The surface this nanobody covers on its target, an ArsR/SmtB family metalloregulatory transcription factor from Bacillota, is assembled from several helices, neighbouring strands and short stretches of loop. Acidic and basic side chains lie among aromatic and aliphatic ones. Every structure and every effect on binding described here is predicted by computation, and none has been measured.

Target sequence: MELIQMLKALGDDTRLRIINILSHGDLCVCEIEVVLGISQSNASRHLNKLMNAKLVTYYKEAKYVYYKINEETINKHNFLKEIIEKELCNIDNLNNDYENLKKFKNDGMCCESIEKYKNNKTTQDKENSQ

Starting nanobody sequence: QVQLVESGGGLVQAGGSLRLSCAASGSNFSIARMGWYRQAPGKQRELVAAISLLGALDYADSVKGRFTLSRDNAKNTVYLQMNSLKPEDTAVYYCNVEARRAYWGQGTQVTVSS

This is the structural model for those sequences.
Amino acid sequence: MELIQMLKALGDDTRLRIINILSHGDLCVCEIEVVLGISQSNASRHLNKLMNAKLVTYYKEAKYVYYKINEETINKHNFLKEIIEKELCNIDNLNNDYENLKKFKNDGMCCESIEKYKNNKTTQDKENSQ
Amino acid sequence: QVQLVESGGGLVQAGGSLRLSCAASGSNFSIARMGWYRQAPGKQRELVAAISLLGALDYADSVKGRFTLSRDNAKNTVYLQMNSLKPEDTAVYYCNVEARRAYWGQGTQVTVSS
């Protein structure tokens, strides 16, 4: 049953954090990793669960996959609108995630800049291992 | 990229009305938030009204009950209906669009004479 799948998908701290930041704009998995401070495998696993519940969808642009709120699904279900619009903003750690997202965007960071940073850090970590 | 087309504004008598519009166009990305900020001379830019992706509205206290923000989803256009205008509403009004990045319009002058 589609409703049960949606409720099960929303019953997780990390998935609510992902839904919250995606409600403020489309992000690639690398951006979700940085803003939430979670691993790529963790983010991808939760994104898959959200996509299976049709709460999140994606598109490709250039070489990146961007994730977005599935507006069609949310618009069909008033309780989803209530959760995303009115309930999440009352939760302190989700508001902290939004503040981090705002700083991230204000710094001009993007999927490409994160990819370059990760590549540079990996090389430096190998060089500095002692 | 997001392209913004602002219209409206001008000079109006106190108690009058104006309607601002801002149309956003671009590729397949979501527009998470659209709205208006204003800046009077010597003051900081302040929120006037905004509407979220799912339709949640946020109004500055100073404009509640006088200004109405609406969104045409098919056109990605927001309209700010400004009624009962006061001289204190005089400012440059900026369209703001939050997508993958923040985008700002060039600004439109609203002048309310007493």

Residues are numbered sequentially along each chain, without an antibody numbering scheme. In the starting model, all three of the binder's recognition loops reach the target. In CDR1, N28 rests on target Y59, S30 hydrogen-bonds to target D26, and A32 lies against target H24. In CDR2, L53, L54 and G55 cover a helical patch that includes target E71, I74 and E85. In CDR3, the A99 backbone bonds to target K105, and R100 pairs with target E61. Each mutant is made from, and compared with, the best design so far, called the parent sequence.

## Mutant 1: S30I

With S30I in CDR1, the nanobody is expected to be a much weaker binder. The parent's S30 hydrogen-bonds to target D26 through both its backbone and its side chain. The mutant cannot be placed reliably on the target, so its contacts are unknown. Isoleucine has no hydroxyl, however, and probably leaves the carboxylate facing hydrocarbon where it had a polar partner. Serine stays.

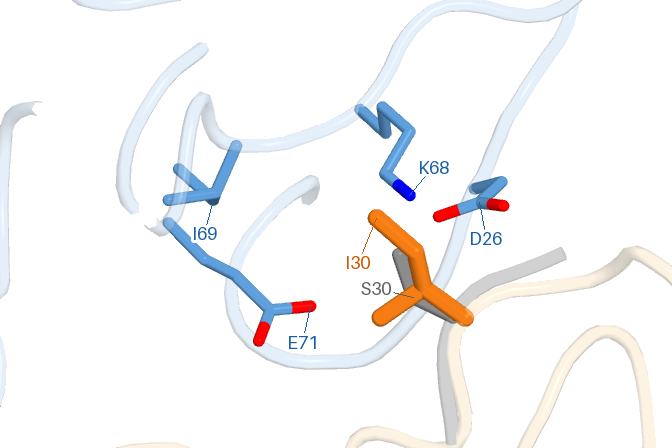
S30I laid onto the parent's pose near target D26, K68, I69 and E71, with the old side chain gray, the new one orange and target residues blue. Throughout, dashed lines are the polar contacts of just the one model drawn; the discussion ignores those that don't recur across predictions.

## Mutant 2: L54V

The CDR2 substitution L54V leaves predicted binding about the same. Leucine lies against target I74, I84 and E85, whereas the shorter valine keeps only E85, and the backbone hydrogen bond from binder G55 to that glutamate disappears. The contacts do not explain why these losses cost so little. The parent sequence is unchanged.

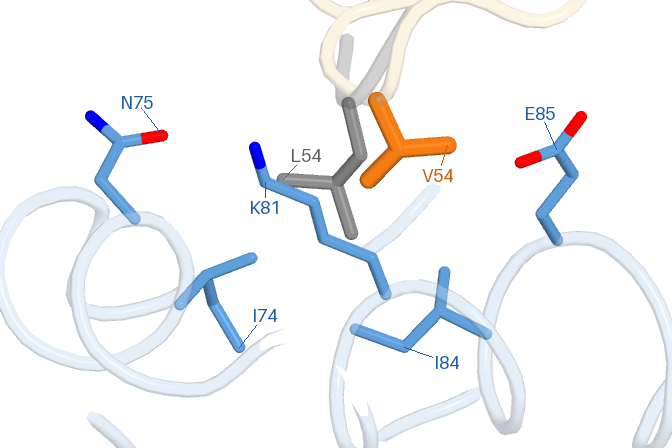
L54V beside target I74, N75, K81, I84 and E85.

## Mutant 3: R101L

A weaker binder is expected from R101L, in CDR3. The arginine only grazes target G108, and the mutant has no dependable modelled position, so direct contacts say little about the loss. Removing a positive charge or exposing a hydrophobic side chain may contribute. The substitution is dropped.

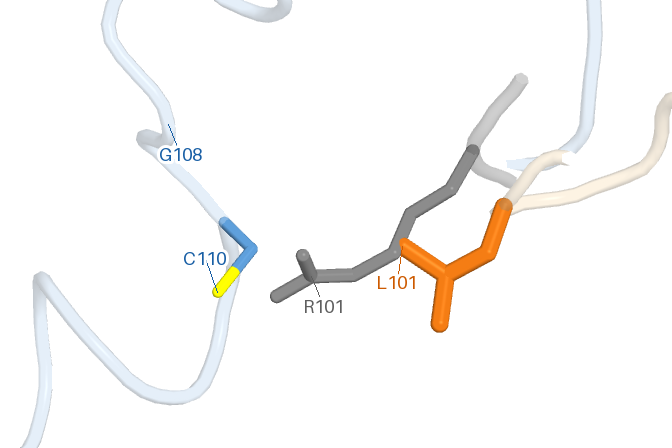
R101L near target G108 and C110.

## Mutant 4: L53V

The L53V mutant, altered in CDR2, is expected to be a far weaker binder. Leucine rests against target E71, while with valine the arrangement of the complex is uncertain. Valine is shorter and branches closer to the backbone, so it may fail to reach the glutamate or may distort the loop. The same exchange that is neutral at binder position 54 is thus costly one residue away, and L53 is kept.

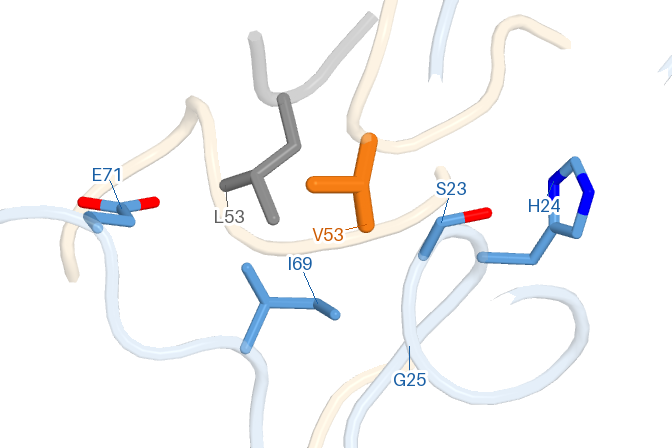
L53V among target S23, H24, G25, I69 and E71.

## Mutant 5: F29V

F29V, in CDR1, is expected to make a much weaker binder. The phenylalanine has only marginal contact with target D26 and Y59, too little to account for the result, and no trustworthy complex emerges for valine. An aromatic residue in this part of an antibody domain often packs inward, so F29 may support the loop that presents binder S30. It remains in place.

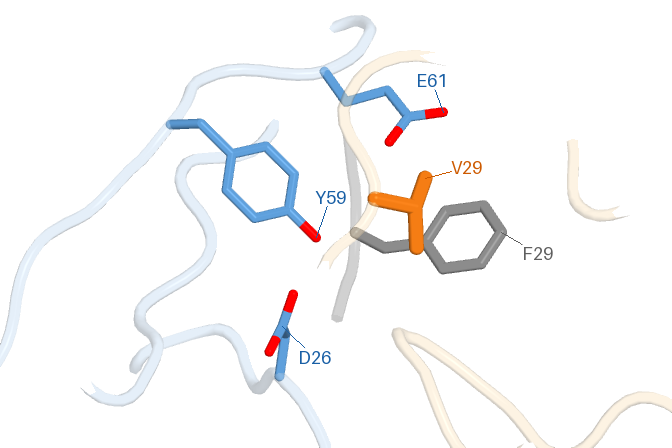
F29V with target D26, Y59 and E61.

## Mutant 6: N28D+R101Y

Combining CDR1 and CDR3 substitutions in N28D+R101Y gives what is expected to be a far weaker binder. In the parent, N28 lies on target Y59 and R101 skims target G108; where their replacements sit is unresolved. Both substitutions make the binder more negative, which could be unfavorable near target D26 and E61, but this mutant cannot apportion the loss. Neither is retained.

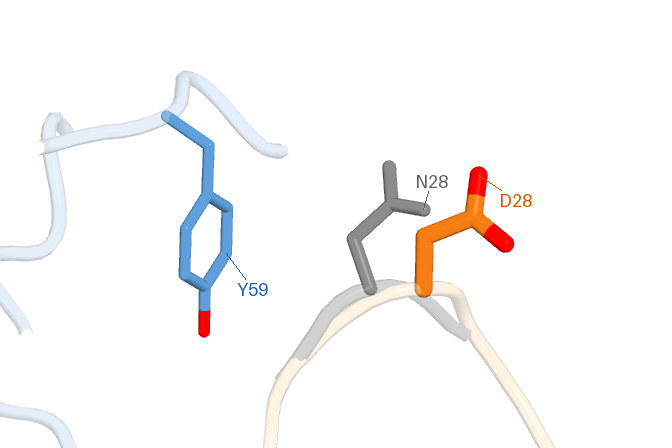
The N28D substitution next to target Y59.

## Mutant 7: R100G

The nanobody carrying R100G in CDR3 is expected to be a much weaker binder. Arginine lies against target D26 and Y66 and forms a salt bridge with target E61, combining a long packing surface with a complementary charge. Glycine offers neither and adds backbone flexibility, which plausibly explains why the model finds no convincing placement. R100 stays.

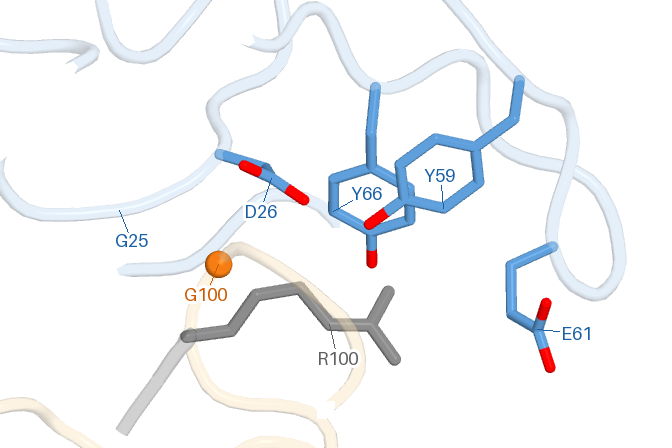
R100G with target G25, D26, Y59, E61 and Y66.

## Mutant 8: N28G+L54K

A far weaker binder is expected when CDR1 and CDR2 change together in N28G+L54K. The mutant's contacts cannot be assigned with confidence. Glycine removes the side chain that rests on target Y59, and lysine brings a charge to where leucine meets target I74 and I84. That hydrophobic setting may suit lysine poorly despite target E85 nearby, although either substitution could be responsible. Both are discarded.

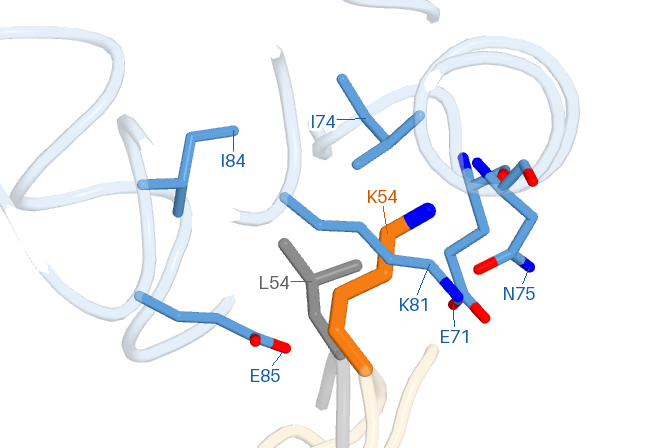
L54K laid onto the parent's pose among target E71, I74, N75, K81, I84 and E85.

## Mutant 9: N28I+R100N

N28I+R100N, spanning CDR1 and CDR3, is expected to be a much weaker binder. No reliable geometry is available, but asparagine at position 100 is short and neutral and cannot reproduce the salt bridge to target E61. This agrees with R100G, though isoleucine may also disturb the contact with target Y59. The parent sequence stands.

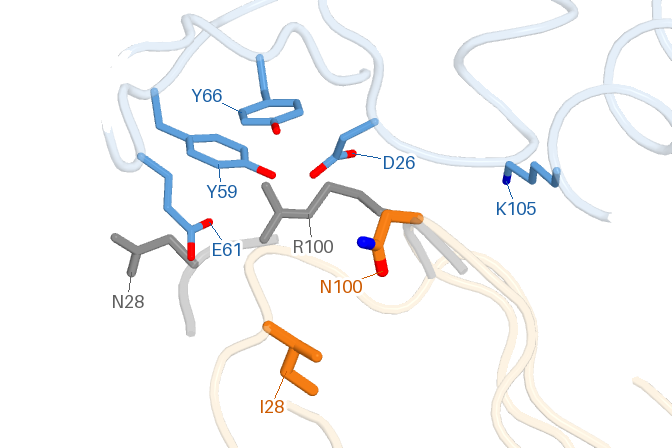
N28I+R100N laid onto the parent's pose near target D26, Y59, E61, Y66 and K105.

## Mutant 10: G55K

Introducing G55K into CDR2 is expected to yield a far weaker binder. The glycine backbone hydrogen-bonds to target E85, and the lysine mutant's position is poorly defined. Losing that bond is unlikely to be the whole cause, since L54V loses it with little effect. More probably, a side chain here crowds the interface or disfavors a turn that glycine adopts easily. Glycine is kept.

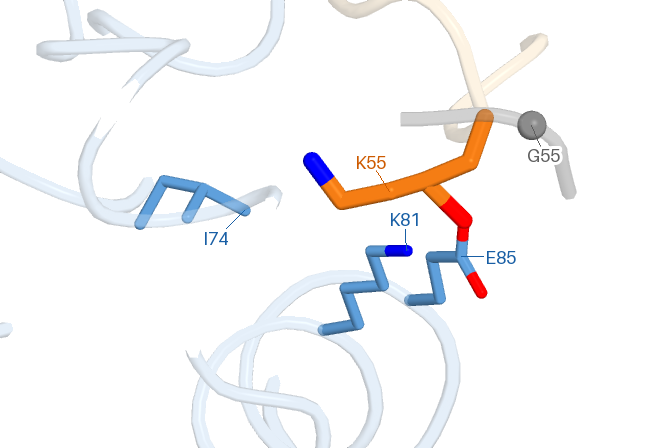
G55K beside target I74, K81 and E85.

## Mutant 11: S52G+L54F

With S52G+L54F, both in CDR2, the nanobody is expected to be a much stronger binder. Position 52 only brushes target E85, as serine or as glycine. F54 keeps leucine's contacts with target I74 and E85, gives up I84, and extends to I69, E71, N75 and K81. The backbones of binder L53, F54 and A56 gain hydrogen bonds to target E85, and in CDR3 binder E98 gains one to target Y98.

The broad ring probably covers the helical patch more fully, while glycine may let the loop settle around the carboxylate. Neither substitution is tested alone, so the credit belongs to the pair. This mutant becomes the parent sequence.

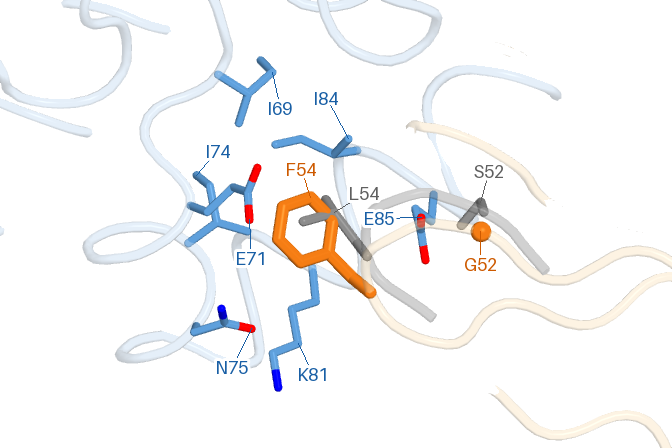
S52G+L54F with target I69, E71, I74, N75, K81, I84 and E85.

## Mutant 12: S30T

S30T, in CDR1, is expected to produce a stronger binder. In the current parent, serine hydrogen-bonds to target D26 and E71. Threonine preserves the backbone and side-chain bonds to D26 but loses the one to E71, and elsewhere binder E98 comes to rest against target Y98. Threonine and isoleucine both branch near the backbone, so their opposite outcomes, although in different parents, suggest that the hydroxyl matters. The added methyl may help orient it. T30 is carried forward.

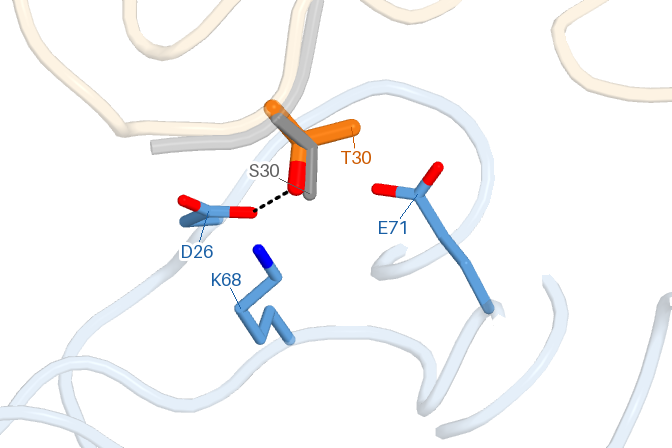
S30T near target D26, K68 and E71.

## Mutant 13: A102D

A stronger binder is expected from the CDR3 substitution A102D. Alanine scarcely reaches target K105, whereas aspartate lies against it and forms a salt bridge. Binder A56 also gains contact with target K86. The likely source of the gain is the new charge pair, made with a lysine that the binder's A99 backbone already engages. D102 joins the parent sequence.

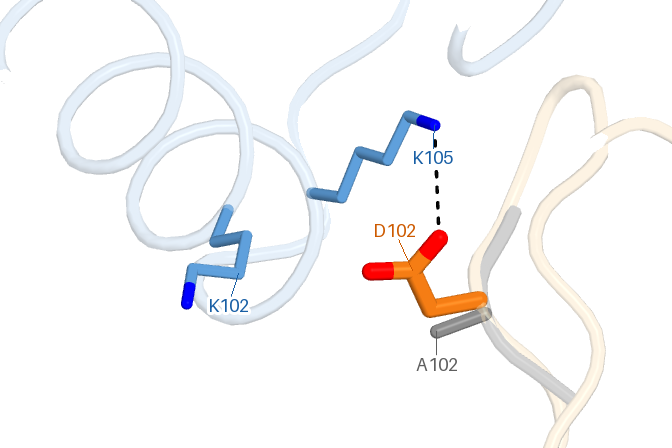
A102D beside target K102 and K105.

## Mutant 14: R100Y

The R100Y mutant, altered in CDR3, is expected to be a much weaker binder. Arginine's salt bridge to target E61 and its contact with target Y66 vanish, and the nanobody shifts. Tyrosine lies against target G25, D26, L27 and K105, bonds to the D26 backbone, and makes a backbone-to-backbone hydrogen bond with target H24.

The shift brings binder F54 onto target I84 and binder R101 onto target N106, but separates binder A32, F54 and A56 from target H24, I69 and K86, respectively. The new contacts apparently cannot replace the charge pair and the original fit. Arginine is retained.

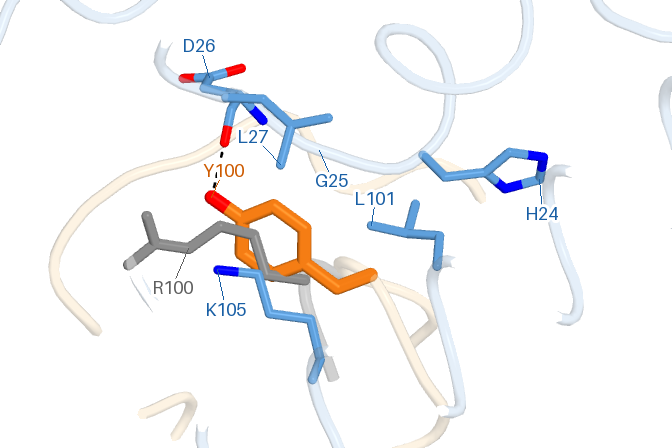
R100Y, with the parent laid onto the new pose, near target H24, G25, D26, L27, L101 and K105.

## Mutant 15: R101Y

On its own, R101Y in CDR3 is expected to give a weaker binder. In this parent, R101 hydrogen-bonds to the backbones of target K105 and M109. Tyrosine makes only glancing contact with those residues and target C110, and the salt bridge between binder D102 and target K105 is lost too. Arginine, a flexible hydrogen-bond donor, may therefore also hold its neighbour in position. The substitution is not adopted.

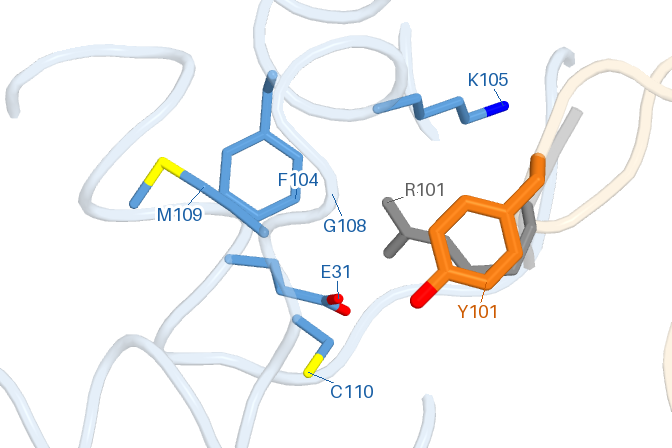
R101Y among target E31, F104, K105, G108, M109 and C110.

## The resulting design

The best design is mutant 13, which carries S30T+S52G+L54F+A102D and is expected to be a much stronger binder than the starting nanobody. Its interface is predicted with confidence.

Final sequence: QVQLVESGGGLVQAGGSLRLSCAASGSNFTIARMGWYRQAPGKQRELVAAIGLFGALDYADSVKGRFTLSRDNAKNTVYLQMNSLKPEDTAVYYCNVEARRDYWGQGTQVTVSS

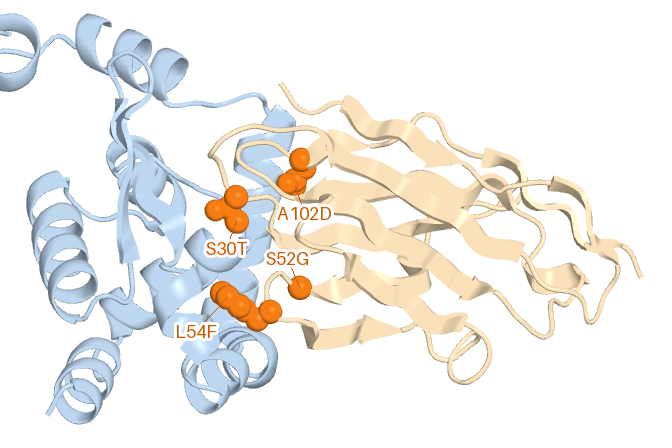
The whole final complex, with the target pale blue, the binder pale orange and the side chains that differ from the start as orange spheres.

The predictions favor a binder that matches each part of this surface with different chemistry. In CDR1, they favor a small hydroxyl side chain at position 30, preferably threonine, facing target D26, with F29 retained beside it. In CDR2, they favor F54 together with G52, flanked by L53 and G55, so that the ring covers the patch around target I74 while the backbone bonds to target E85. In CDR3, they favor R100 opposite target E61, R101 against the backbone of target K105 and M109, and D102 paired with the K105 side chain.

They disfavor replacing either arginine, putting isoleucine at position 30, shrinking F29 or L53 to valine, and putting lysine in place of G55. Substitutions at binder N28, and lysine at position 54, fare poorly only in pairs, so their individual effects remain unknown.